The target was a SAV-6107-like HEPN domain-containing protein from Actinomycetes.

Target sequence: MTATVPRPTRTTNPRPVPAPVADPQVGDLLDRCRTGLLTAGNATSAADRFATAHLAALRAAAAMLAARPLPARRTRLRSVWDIVPLVAPELAEWCQFFAATARRRAALERGSAQVSPREADDLVRQVGLFLDDVTARLGLPPVTSAPPLLRPVVC

Starting minibinder sequence: MSEKEKAIRELLKKAIKELKEKGRDEISQPLIGNLAFAIALAGTEEEIEEAKKGNKPYAEFIKALRTGDLEKALELLEKILEEEEEQ

Predicted structure:
């Protein structure tokens, strides 16, 4: 006897939130993004701040990848920023921005570029906004309920 | 090799085996989860430099993860695992 009323309805959104509670990896990655932003804010050089902020962004992106199923289609592994839009197309503009950031970071490693303190501070701020967006889309409480990184806005 | 390195390598061995069996067009959720966890373990520039002193091939793998270059990270891991199997 298996006659039970099905739970899902056609107009109900998929259950977006319960998986993060049942999957501690997602919450841990978001926490590590937040901690990474604090570390970046305290970095002593602009180059270190920039690199640390980008790593923090990768942790938030990883949380999105861990939380959402991959589509069953052709996917070639290249970079995190190429894969995130497959599970979160709404983040595609963020991913384009961070892909450019990753290329800038590679140039810094080669010694062919520098980053100013202003550019590094701006990246920290942008990663904070990205973390907020990812957290909201995963249906989790805002991780920015703590004070944001206190940098004056130029302009 | 540290316990953290051993745990990461064991998780990723299954991911590499799956990629070889199914091809790169069928990336699974376990593979993504393992890569996400490895990214979470990546540290600051200082922490990575210290890891390089202890295990250079592993440090290069972590460096690739830290930049988000999954293709390079998996290539490096495959080479590390192949060298182990040639014993």
């Amino acid at each position: 006897m298996t006659a039970t009323v099905p739970r899902p309805t056609r107009t109900t959104n998929p259950r977006p939130v319960p998986a993060p509670v049942a999957d501690p990896q997602v919450g841990d990655l978001l926490d590590r993004c937040r901690t990474g932003l604090l570390t970046a804010g305290n970095a002593t050089s602009a180059a270190d701040r920039f690199a640390t902020a980008h790593l923090a962004a990768l942790r938030a992106a990883a949380a999105m990848l861990a939380a959402r199923p991959l589509p069953a289609r052709r996917t070639r592994l290249r970079s995190v920023w190429d894969i995130v839009p497959l599970v979160a197309p709404e983040l595609a503009e963020w991913c384009q921005f961070f892909a450019a950031t990753a290329r800038r970071r590679a140039a810094l490693e080669r010694g062919s570029a520098q980053v100013s303190p202003r550019e590094a501070d701006d990246l920290v701020r942008q990663v904070g906004l990205f973390l907020d967006d990812v957290t909201a889309r995963l249906g989790l409480p805002p991780v920015t309920s703590a004070p944001p990184l206190l940098r004056p806005v130029v302009c | 090799m540290s316990e953290k390195e051993k745990a990461i390598r064991e998780l990723l061995k299954k991911a590499i085996k799956e990629l070889k069996e199914k091809g790169r067009d069928e990336i699974s959720q376990p593979l993504i989860g393992n890569l996400a966890f490895a990214i979470a373990l990546a540290g600051t520039e200082e922490e990575i430099e210290e890891a390089k002193k202890g295990n250079k091939p592993y440090a290069e793998f972590i460096k690739a993860l830290r930049t988000g270059d999954l293709e390079k990270a998996l290539e490096l891991l495959e080479k590390i695992l192949e060298e182990e199997e040639e014993q």

Nothing was measured in the laboratory; all structures and effects on binding were predicted by a model.

For the first candidate, Gly68Tyr, predicted binding deteriorated sharply. The binder's loop residue Gly68 had formed a backbone hydrogen bond with target Val80, but the variant could not be placed reliably. A bulky ring may not fit where two main chains approach so closely.

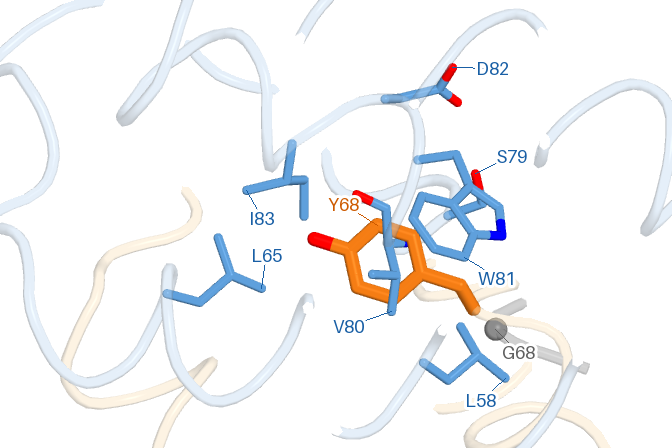
Gly68Tyr overlaid on the earlier pose near target Ser79, Val80 and Trp81, with the old side chain gray, the new one orange and target residues blue. Only one of the repeated predictions is pictured each time, with dashes for its possible hydrogen bonds; the description keeps to bonds found in a majority of the models.

Leu70Arg was, by prediction, a strongly affinity-reducing mutation. In helix 5, the binder's Leu70 had rested against target Leu77, Ser79 and Val80 and paired its backbone with Arg78. No dependable pose emerged with arginine, whose charge probably suited neither the hydrophobic patch nor the nearby target arginines.

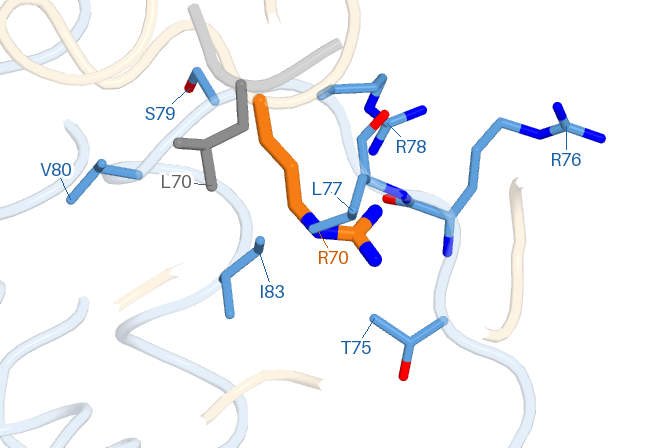
Leu70Arg overlaid on the earlier pose, with target Leu77, Arg78, Ser79 and Val80.

As far as modelled binding went, Leu31Val+Gly68Ala+Leu70Ile+Glu71Phe was highly detrimental. The binder's Leu31 had no consistent target contact, but the other three positions had all formed backbone bonds to target Arg78 or Val80. The pose became uncertain, perhaps because that pairing was disturbed, although no single mutation could be blamed.

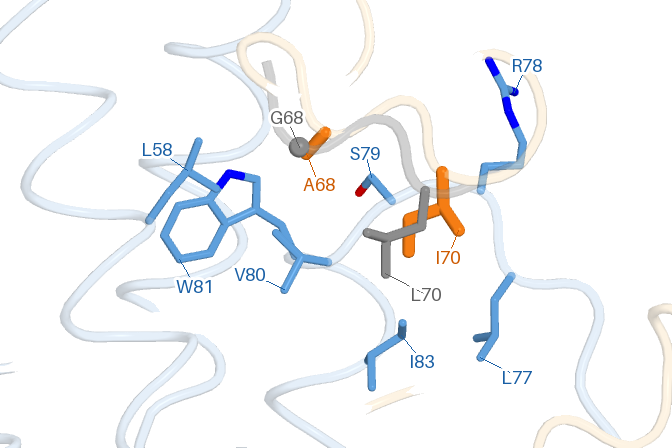
Leu70Ile and Gly68Ala beside target Leu77, Arg78 and Val80.

Against the current lead, Ile32Val+Ile39Phe+Ala40Leu+Leu65Glu was expected to bind far more weakly. Along binder helix 2, Ile32, Ile39 and Ala40 had lain against target Leu65, Leu58 and Leu29, respectively, while the binder's own Leu65 grazed Leu58. Resizing these side chains and adding a charge plausibly spoiled a close hydrophobic fit, and no clear binding mode remained.

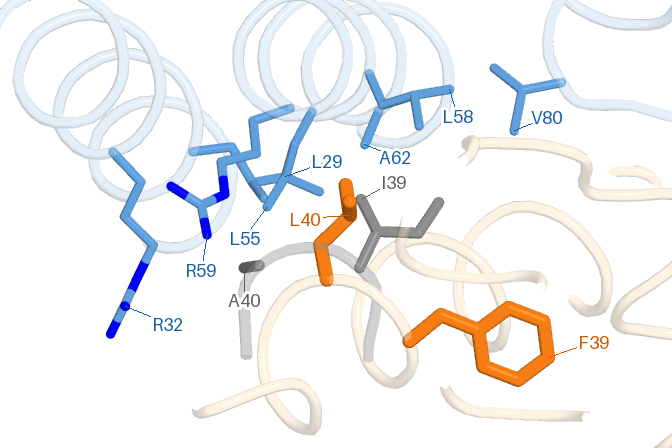
Ala40Leu and Ile39Phe overlaid on the earlier pose, near target Leu29, Arg32 and Leu58.

In silico, Asp25Ser+Leu65Phe lowered affinity. The binder's Asp25 had only brushed target Arg74 and Thr75, and its Leu65 had only brushed Leu58. Such light contacts did not readily explain why the complex became poorly defined.

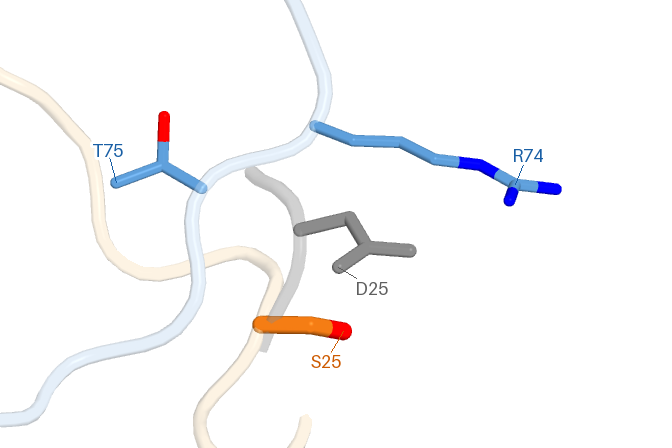
Asp25Ser overlaid on the earlier pose, beside target Arg74 and Thr75.

Arg66Phe looked like a step backward in the model. The binder's Arg66, in helix 4, had packed against target Arg105 despite their like charges. Phenylalanine removed the repulsion but yielded no trustworthy pose, suggesting that arginine's reach or polar tip mattered more.

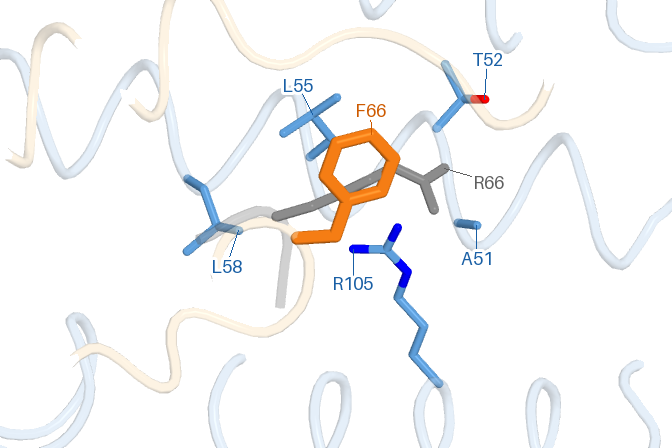
Arg66Phe near target Ala51, Leu55 and Arg105.

For Ile32Phe+Leu70Arg, computed binding fell steeply. The binder's Ile32 had contacted target Leu65, and its Leu70 the patch around Val80, but the variant had no settled position. Because Leu70Arg alone had been very damaging, little could be inferred about Ile32Phe.

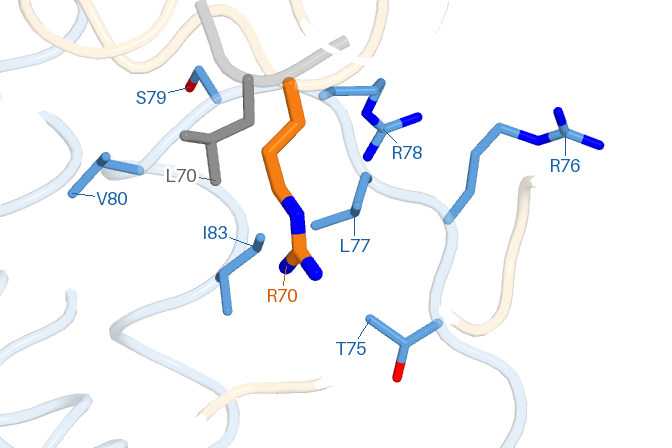
Leu70Arg overlaid on the earlier pose, facing target Leu77, Arg78 and Val80.

Ala40Gly+Lys63Asn was predicted to enhance affinity. The binder's Ala40 had packed on target Leu29 and hydrogen-bonded through its backbone to Arg32, whereas glycine only skimmed those residues and Arg59. In helix 4, Lys63 had hardly reached target Glu109, but asparagine hydrogen-bonded to it. The new bond may have outweighed the lost packing, though neither mutation was tested alone. This candidate became the current lead.

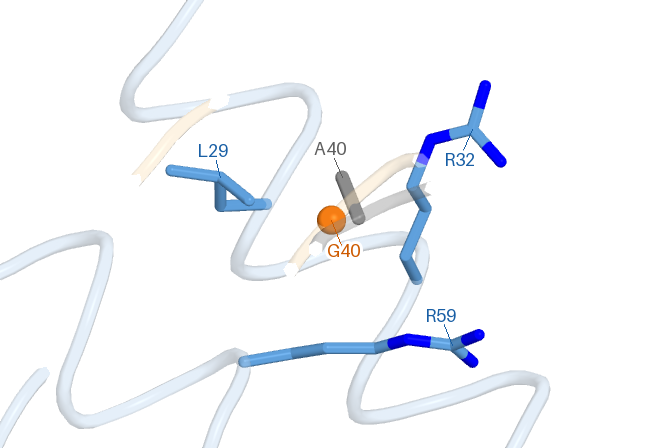
Ala40Gly beside target Leu29, Arg32 and Arg59.

In terms of predicted binding, Gln29Asn+Phe37Tyr+Gly40Ile+Arg66Lys was severely detrimental. The binder's Gln29 had hydrogen-bonded to the backbone of target Leu65, Arg68 and Leu70, which the shorter asparagine might not reach. Isoleucine could also have crowded the space near target Leu29, and the contacts of Phe37 with target Gln25 and of Arg66 with Leu55 and Arg105 were at stake too. Without a reliable pose, these effects could not be separated.

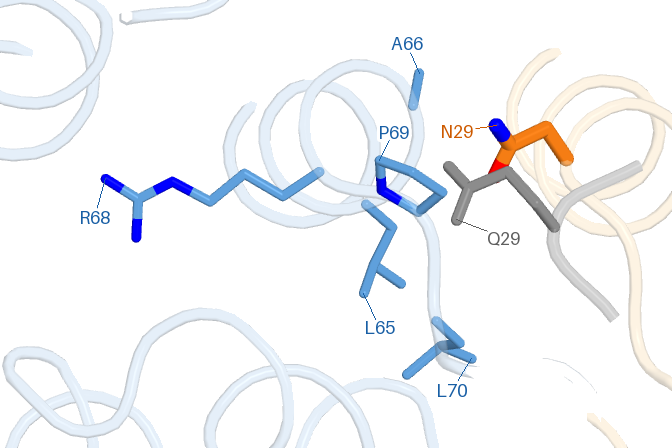
Gln29Asn near target Leu65, Arg68, Pro69 and Leu70.

Ile39Thr+Glu71Ala was computed to bind much more weakly than the current lead, and its placement was uncertain. Threonine offered a smaller, more polar surface where the binder's Ile39 had met target Leu58. Alanine removed the carboxylate with which Glu71 had formed a salt bridge to target Arg76. Either could have contributed.

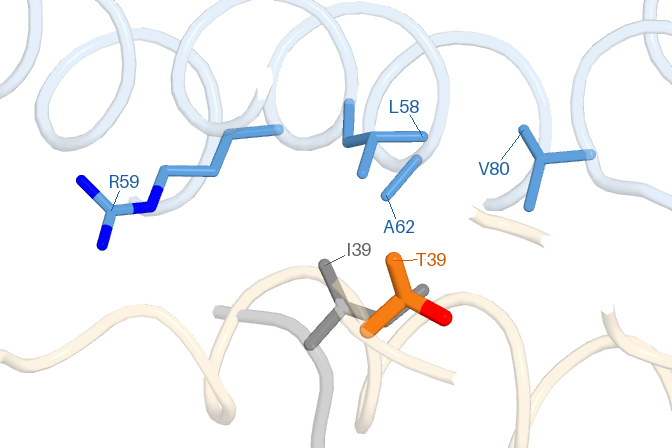
Ile39Thr beside target Leu58, Arg59 and Ala62.

In silico, Glu71Ala alone left affinity about unchanged, and it was not kept. The salt bridge to target Arg76 and the packing and backbone bond with Arg78 gave way to glancing contact with Leu77 and Arg78. Those interactions were apparently dispensable, which pointed to Ile39Thr, alone or in combination, as the source of the preceding loss.

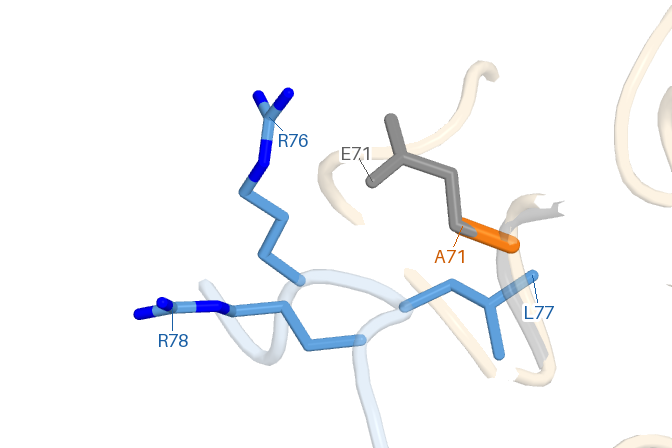
Glu71Ala beside target Arg76, Leu77 and Arg78.

Phe37Met+Arg66Glu+Leu70Gly+Glu71Tyr looked like a long step backward in the predictions, with no credible pose. Glutamate at binder position 66 might have complemented target Arg105, but glycine at 70 removed the side chain that had covered target Leu77 and Val80. With the residues facing target Gln25 and Arg76 also replaced, the cause remained unresolved.

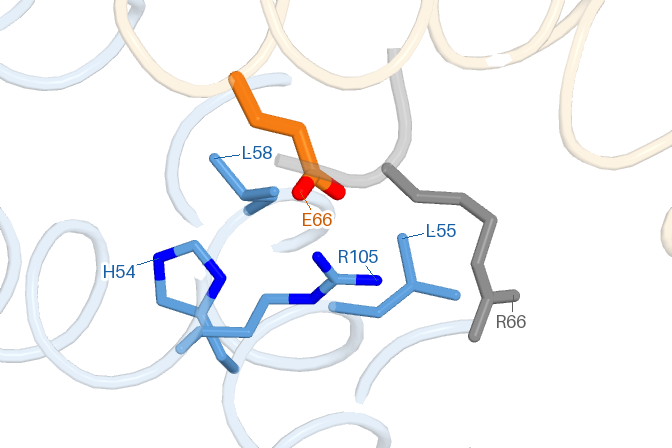
Arg66Glu overlaid on the earlier pose, near target Leu55 and Arg105.

For Phe37Gln, predicted binding improved greatly. In binder helix 2, phenylalanine had packed on target Gln25, which glutamine scarcely touched. Elsewhere, the binder's Arg24 and Ile27 gained backbone bonds to target Leu77 and Thr75, and Ile32 gained packing on target Leu70, while binder positions 70 and 71 lost their bonds to Arg78. Replacing the ring with a flexible polar side chain may have let the binder settle differently against this target loop. The candidate became the current lead.

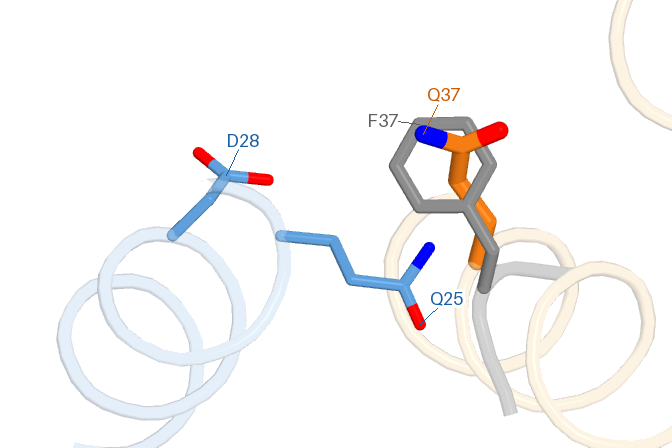
Phe37Gln beside target Gln25 and Asp28.

Arg24Tyr+Gln29Tyr+Glu45Gly+Lys52Asp reduced modelled affinity substantially. The binder's Tyr29 still packed on target Pro69 but lacked glutamine's hydrogen bonds to the target backbone. Position 24 lost its backbone bond to target Leu77, and binder helix 3 lost its salt bridges, Glu45 to Arg105 and Lys52 to Glu109. The binder's Ile27 also released target Thr75. A restored backbone bond to Arg78 evidently did not offset these combined losses.

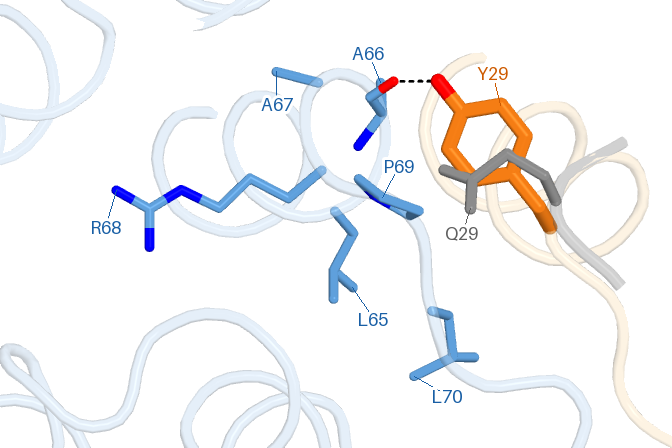
Gln29Tyr beside target Leu65, Arg68, Pro69 and Leu70.

Ala42Leu was beneficial for predicted binding and was carried forward. This helix 2 position kept its backbone bond to target Arg59. The binder's Gly40 and Thr67 gained backbone bonds to target Arg32 and Trp81, while Asn63 lost a bond to Arg105 and Arg66 lost its packing on Leu55. Leucine made no new steady contact itself, so it may have helped by adjusting how the helices sat.

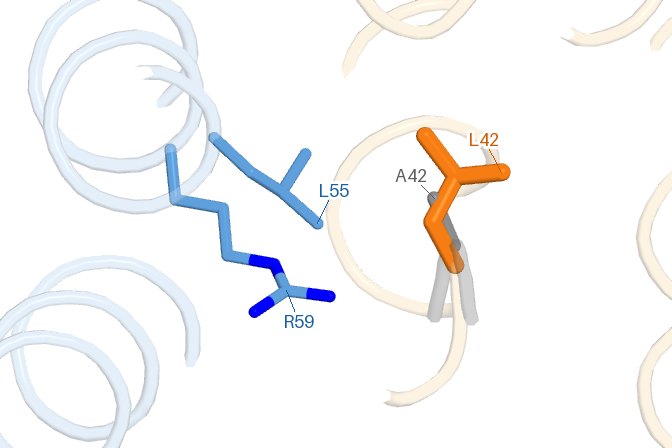
Ala42Leu near target Leu55 and Arg59.

Compared with the current lead, Glu26Asn+Glu49Asp+Thr67Ser+Leu77Phe was expected to bind more tightly. The binder's Asn26 kept the packing on target Arg74 and added a backbone bond to Thr75. Ser67 retained the bond to target Trp81 and added one to Arg105. The shorter Asp49 no longer lay close to the like-charged target Glu109, and binder position 77 had no steady target contact before or after. The bond to target Arg59 passed from Leu42 to Gly43, and Arg66 gained one to the backbone of target Ala51. Added hydrogen bonds and reduced repulsion could explain the gain, but no mutation was isolated.

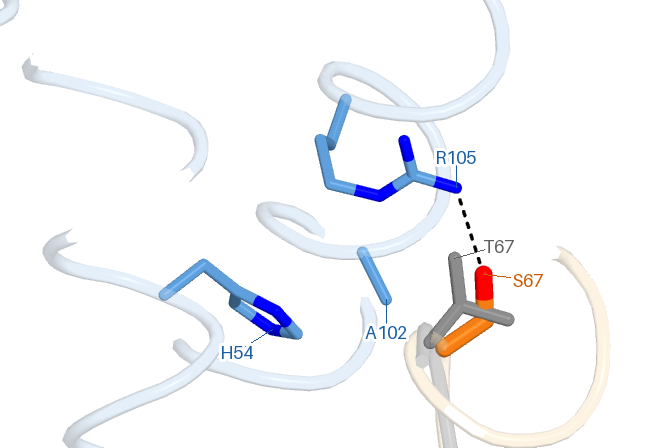
Thr67Ser near target His54, Ala102 and Arg105.

This candidate was the best overall, with a confidently modelled interface and far better predicted binding than the starting design. It carried Glu26Asn+Phe37Gln+Ala40Gly+Ala42Leu+Glu49Asp+Lys63Asn+Thr67Ser+Leu77Phe.

Final sequence: MSEKEKAIRELLKKAIKELKEKGRDNISQPLIGNLAQAIGLLGTEEEIDEAKKGNKPYAEFINALRSGDLEKALELFEKILEEEEEQ

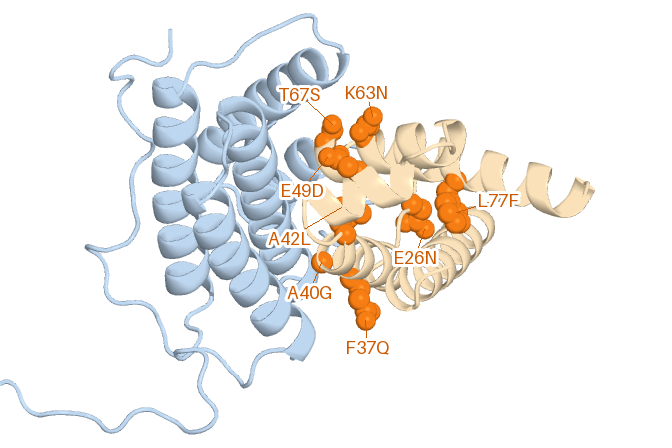
The final complex, with the target pale blue, the binder pale orange and side chains that differ from the start as orange spheres.

For this target, the predictions favored a binder whose helix 2 laid aliphatic side chains on a hydrophobic surface: Ile32 on target Leu65 and Leu70, Ala36 on Ala62, Ile39 on Leu58, and Leu42, in the final model, on Leu55. They preferred glutamine to phenylalanine at binder position 37, and position 40 was small in every lead. Gln29 supplied an amide long enough to reach the target backbone. The target stretch from Arg74 to Trp81 was held by backbone bonds from binder positions 24, 26, 27, 67 and 68, with Ile27, Leu70 and Leu74 providing nonpolar cover. Near target Arg105 and Glu109, the models favored polar partners such as Asn63, Arg66, Ser67 and Lys52, whereas the binder's Glu71 salt bridge appeared optional.

The clearest substitutions to avoid in the binder were tyrosine at Gly68, arginine at Leu70 and phenylalanine at Arg66, each predicted to weaken binding on its own. Replacing Gln29 or Ile39, or adding bulk at position 40, also looked unfavorable, although that evidence came only from combined mutations.